The site on this putative phage associated protein posed a mixed chemical problem: a binder had to cover hydrophobic side chains on strands and a helix while also accommodating exposed backbone groups and charged arginines.

The target sequence was: MTRLILPYPVSANRYWRIWRNRAVRSAEAAAYRETVRRIAQGAGAMPSEGAVAVYVRLIPKANKDGGANKTVIDLDNALKVALDALQGVAYHNDRQVRRIAAEYGGEPVAGGGLAVEVGELDEK

The starting nanobody (VHH) was: EVQLVESGGGLVQPGGSLRLSCAASGFTISDALMSWVRQAPGKGLEWIGRIDSEGTIKYNPSLKSLVTISRDNSKNTLYLQMNSLRAEDTATYYCAKIPVYSDDWWKNYDPIDYWGQGTTVTVSS

All structures were computed, and every outcome reflects a prediction model's rating of the interface rather than a measurement. Each design was made from, and compared with, the best one so far, called the template. Numbering is sequential along each chain, without an antibody scheme.

The first design changed serine 35 to tyrosine in CDR1, where the serine hydrogen-bonded to the backbone of target Gly42. It scored far below the template. The model could not place it reliably, which suggested that a ring did not fit so close to the helix.

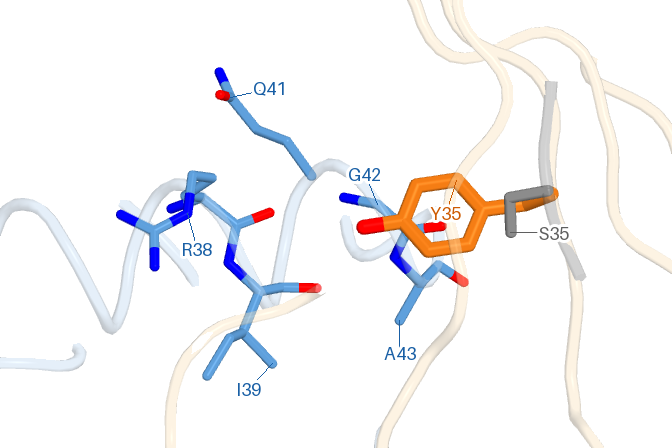
Serine 35 to tyrosine, overlaid on the template's pose near target Gly42, with the old side chain gray, the new one orange and target residues blue. Here and below, any dashes link polar atoms that lie close in one sampled model; the description keeps to bonds found in a majority of the models.

Serine 35 to asparagine was then combined with aspartate 113 to tyrosine. The aspartate, in CDR3, formed a salt bridge with target Arg38 and touched Ile39. Predicted binding was much worse, and no dependable pose emerged. Disturbing either the serine's hydrogen bond or the charge pair could have been responsible.

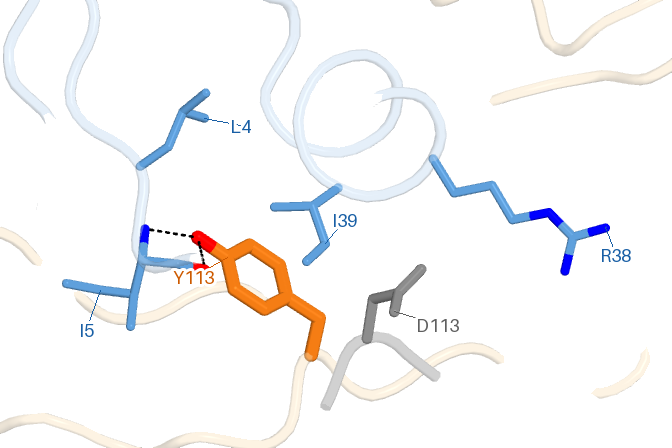
Aspartate 113 to tyrosine, beside target Arg38 and Ile39.

Tryptophan 105 to lysine replaced a CDR3 ring that lay against target Ile59, Glu107 and Val109. The design scored about level with the template, which was kept. The lysine found no lasting partner and binder Tyr109 lost hold of target Gly112, so these contacts appeared dispensable.

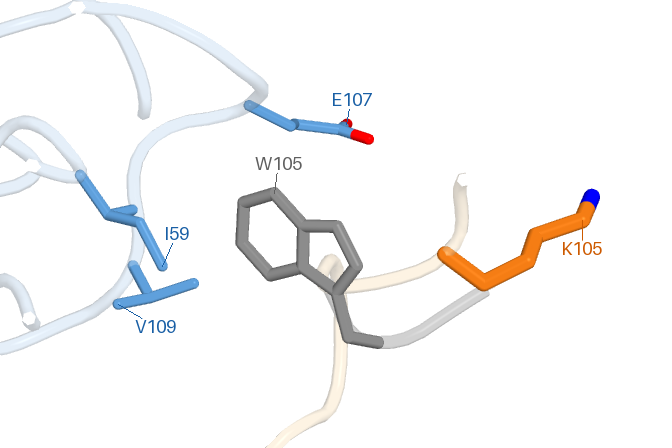
Tryptophan 105 to lysine, with target Ile59, Glu107 and Val109.

The next design changed the same tryptophan 105 to aspartate, along with proline 111 to alanine. The proline, also in CDR3, only grazed target Ile5 and Ile39. This design was predicted to bind better and became the template. Neither new side chain made a firm contact, but others shifted: binder Pro99 gained a backbone hydrogen bond with target Ile5, binder Val100 met target Arg3, and binder Arg50 bonded to target Thr2. Binder Trp106 and Tyr109 parted from target Glu107 and Gly112, respectively. CDR3 may have resettled along the target's first strand, although neither mutation could be credited alone.

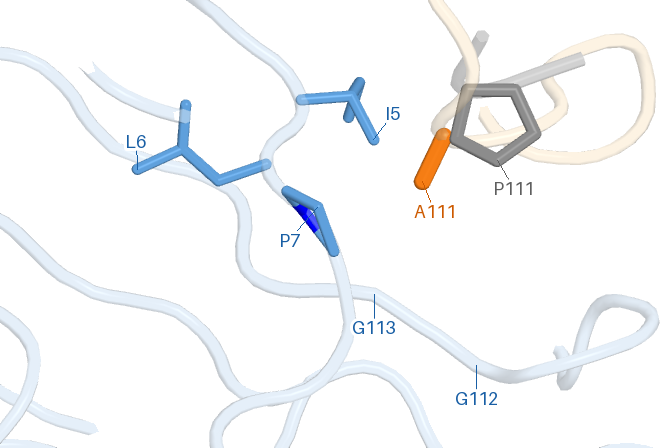
Proline 111 to alanine, near target Ile5, Leu6 and Pro7.

In CDR2, arginine 50 to leucine replaced a side chain that hydrogen-bonded to target Thr2 and the Ala43 backbone. The modelled interaction was about as strong, and the template stayed. Leucine rested on target Ala43, while binder Asp104 gained a salt bridge to target Arg57, perhaps offsetting the lost bonds.

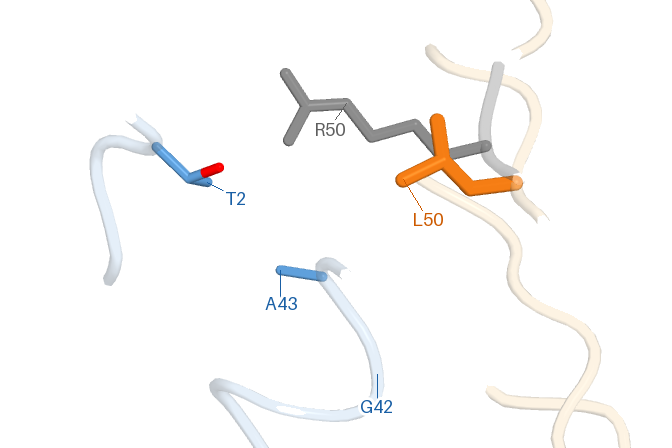
Arginine 50 to leucine, with target Thr2, Gly42 and Ala43.

Proline 99 to asparagine altered a CDR3 residue that sat against target Ile5 and Ile39 and shared a backbone hydrogen bond with the former. The design was far less likely to bind, by the model, and its placement was uncertain. Proline probably both shaped the loop and suited the two isoleucines better than a polar amide.

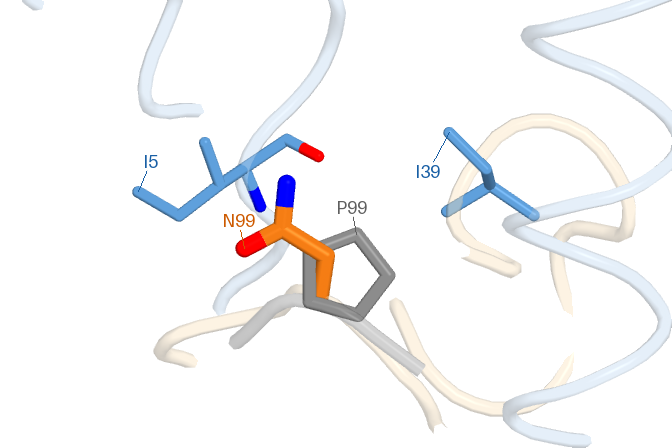
Proline 99 to asparagine, overlaid on the template's pose near target Ile5 and Ile39.

Arginine 50 to tyrosine returned to the residue that bonded to target Thr2 and Ala43. Predicted binding hardly changed, and the arginine was retained. Tyrosine leaned on target Ala43, and the salt bridge to target Arg57 appeared as one to Arg3 disappeared. As with leucine, the arginine's bonds seemed replaceable in this template.

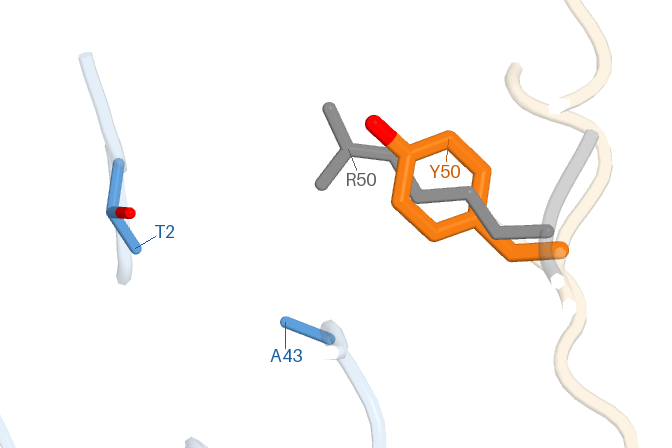
Arginine 50 to tyrosine, beside target Thr2 and Ala43.

Tyrosine 101 to tryptophan changed a CDR3 residue that now covered target Arg3, Leu4, Ile5, Ala115 and Val116 and paired with the Arg3 backbone. The design scored above the template and replaced it. Tryptophan kept those contacts, reached target Tyr55 and added hydrogen bonding to the Leu4 and Val116 backbones. Its larger ring and NH group plausibly suited a hydrophobic surface edged by backbone carbonyls.

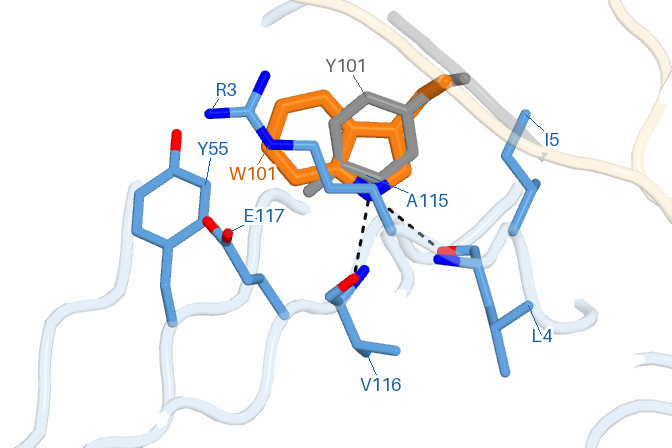
Tyrosine 101 to tryptophan, among target Leu4, Ile5, Tyr55 and Val116.

Leucine 33 to tyrosine in CDR1 came with aspartate 103 to serine in CDR3. The leucine touched target Ala43, and the aspartate formed a salt bridge with target Arg3. The design scored about the same and was not carried forward. Tyrosine bonded to the target's Ala43 backbone, binder Arg50 lost its hydrogen bonds, and serine merely brushed target Arg3. Gains and losses may have cancelled.

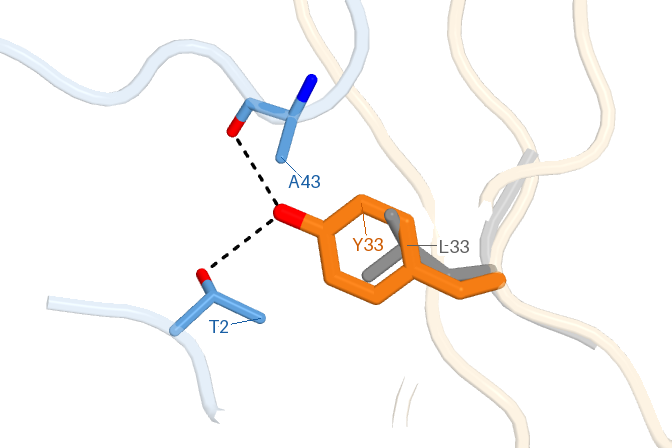
Leucine 33 to tyrosine, near target Thr2 and Ala43.

Tryptophan 101 to methionine put a flexible chain in place of the ring that spanned target Leu4, Tyr55 and Val116. The modelled interaction got much weaker. Methionine reached only target Ile5 and Ala115, and the loop's backbone bonds to target Arg3 and Ile5 vanished. Hydrophobicity alone was apparently not enough to seat the loop.

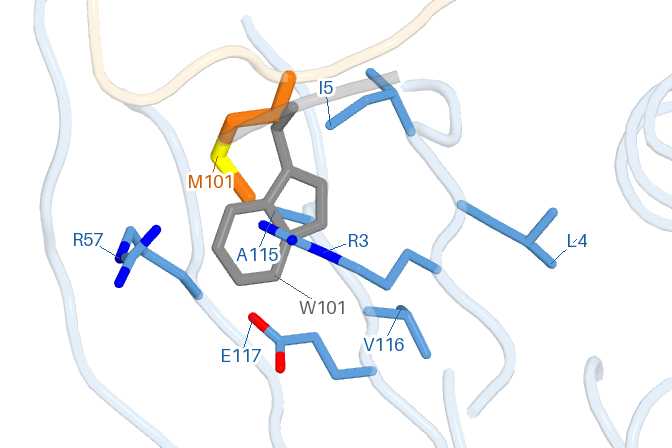
Tryptophan 101 to methionine, with target Leu4, Ile5, Ala115 and Val116.

Tryptophan 101 to glutamine exchanged that same ring, with its bonds to target Leu4 and Val116, for an amide. It was predicted to bind worse. Glutamine touched only target Ile5, and binder Pro99 slipped off target Ile39. A hydrogen-bond donor seemed a poor substitute without the broad ring, though the contacts did not clearly explain why methionine cost more.

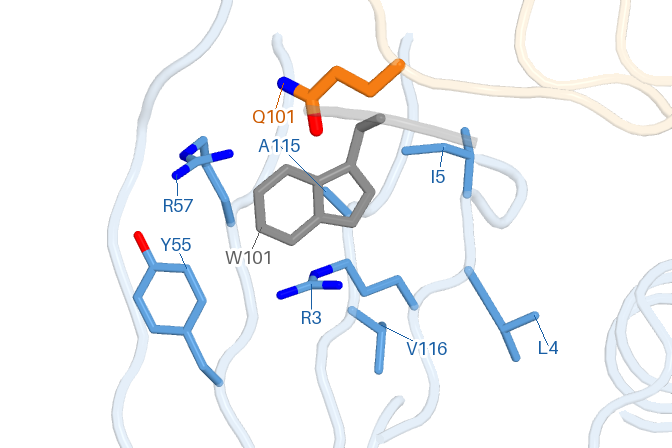
Tryptophan 101 to glutamine, with target Ile5, Tyr55 and Val116.

Valine 100 to threonine added polarity to a CDR3 residue lying against target Arg3. Predicted binding was essentially unchanged, and valine stayed. Threonine bonded to the Arg3 backbone while binder Trp101 lost its own bond there, possibly an even trade.

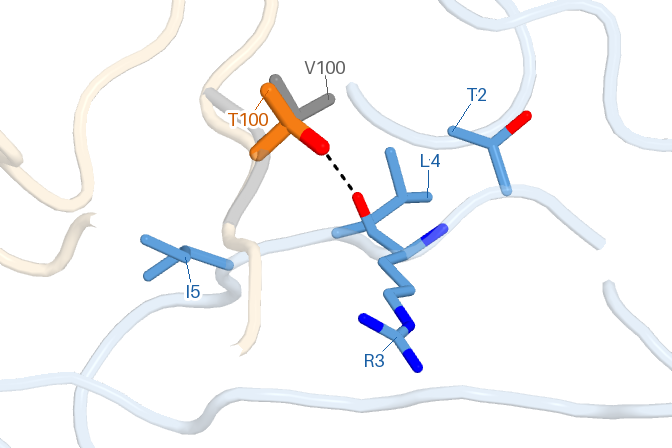
Valine 100 to threonine, alongside target Thr2, Arg3, Leu4 and Ile5.

Arginine 50 to leucine was next paired with aspartate 103 to tryptophan, replacing the residues that bonded to target Thr2 and Ala43 and bridged to Arg3. The design scored far below the template and could not be positioned with confidence. Binder Leu50 and Ser103 had each been tolerated in other designs, so the likelier causes were tryptophan's bulk or the loss of both polar anchors together.

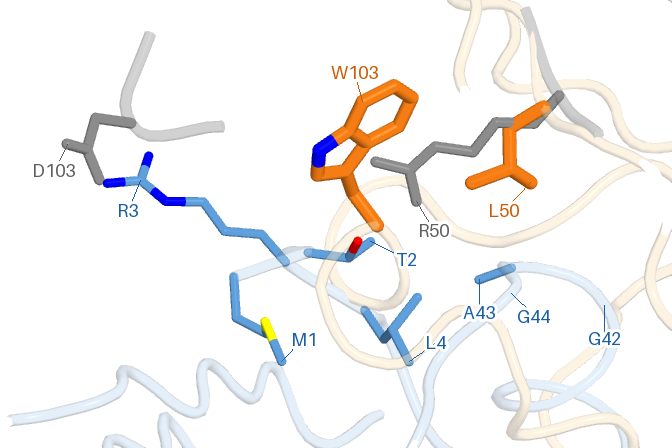
Arginine 50 to leucine and aspartate 103 to tryptophan, overlaid on the template's pose near target Thr2, Arg3 and Ala43.

Another design joined arginine 50 to isoleucine with proline 99 to valine. The arginine bonded to target Thr2 and Ala43, and the proline covered target Ile5 and Ile39. The design was predicted to bind much worse, with no reliable pose. Earlier results made the proline's loss the likelier cause, but the isoleucine could not be ruled out.

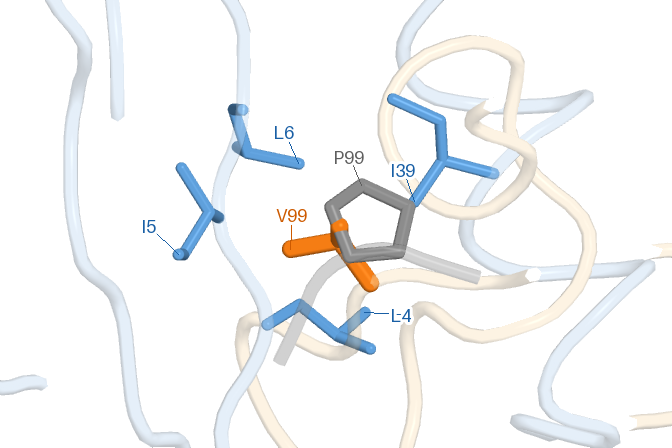
Proline 99 to valine, overlaid on the template's pose near target Ile5 and Ile39.

Isoleucine 98 to leucine and aspartate 103 to glutamate changed CDR3 residues that met target Gly42 and Ala43, and target Arg3, respectively. The modelled interaction got weaker. Leucine kept the same partners, but glutamate formed no stable contact. The longer acid may have fitted poorly, although an earlier design had lost this salt bridge without penalty, and leucine's different branching could also have mattered.

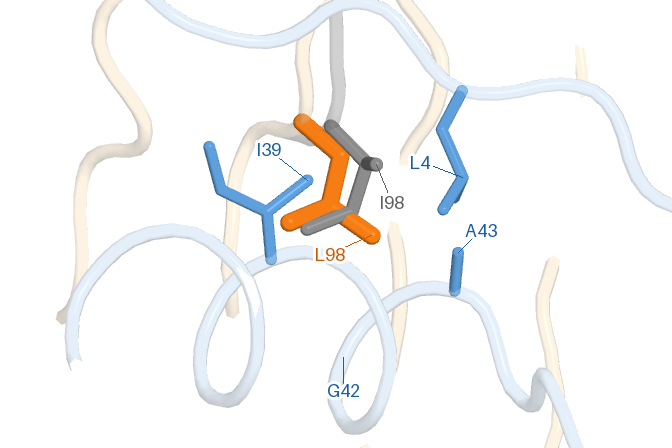
Isoleucine 98 to leucine, beside target Gly42 and Ala43.

Isoleucine 98 to glutamine was combined with tryptophan 101 to glutamate, altering the residue against target Gly42 and Ala43 and the ring across the target's strands. By the model, this design was far less likely to bind, and no convincing complex formed. Polar groups probably suited these nonpolar surfaces badly, and the other replacements of binder Trp101 had already suggested that its ring mattered.

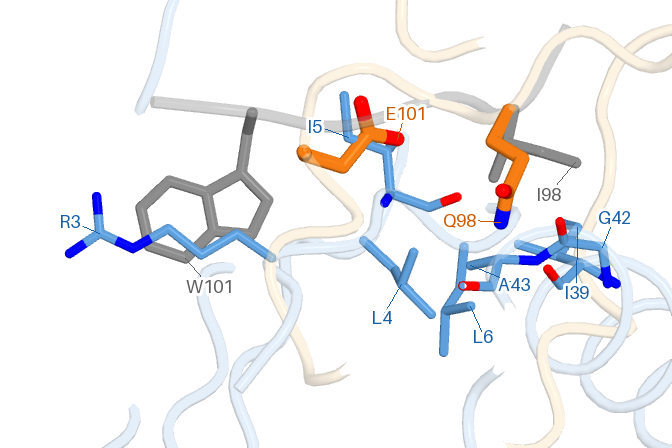
Isoleucine 98 to glutamine and tryptophan 101 to glutamate, overlaid on the template's pose near target Leu4, Ile5, Gly42 and Ala43.

The best design carried tyrosine 101 to tryptophan, tryptophan 105 to aspartate and proline 111 to alanine. It scored far above the starting nanobody, with a confidently predicted interface.

Its sequence was: EVQLVESGGGLVQPGGSLRLSCAASGFTISDALMSWVRQAPGKGLEWIGRIDSEGTIKYNPSLKSLVTISRDNSKNTLYLQMNSLRAEDTATYYCAKIPVWSDDDWKNYDAIDYWGQGTTVTVSS

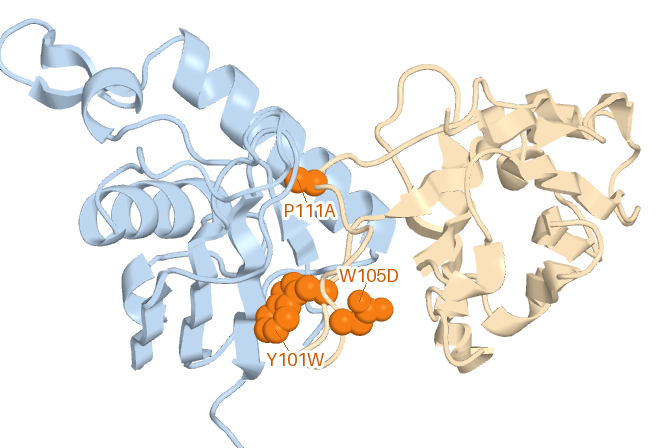
The whole final complex, with the target pale blue, the binder pale orange and side chains that differ from the start as orange spheres.

The predictions favored a CDR3 that paired its backbone with target Arg3 and Ile5. Binder position 101 needed a broad aromatic ring, with tryptophan the best tried, and position 99 did best as proline against target Ile5 and Ile39. At the target's helix, the predictions favored keeping the binder's small Ser35, nonpolar Ile98 and acidic Asp113, though the last two were changed only alongside other mutations. Binder positions 33, 50, 100 and 105 allowed some variety, and Asp105 and Ala111 were best kept together. The changes to avoid, by the model, were bulk at 35, loss of the ring at 99 or 101 and, less certainly, side chains larger than aspartate at 103.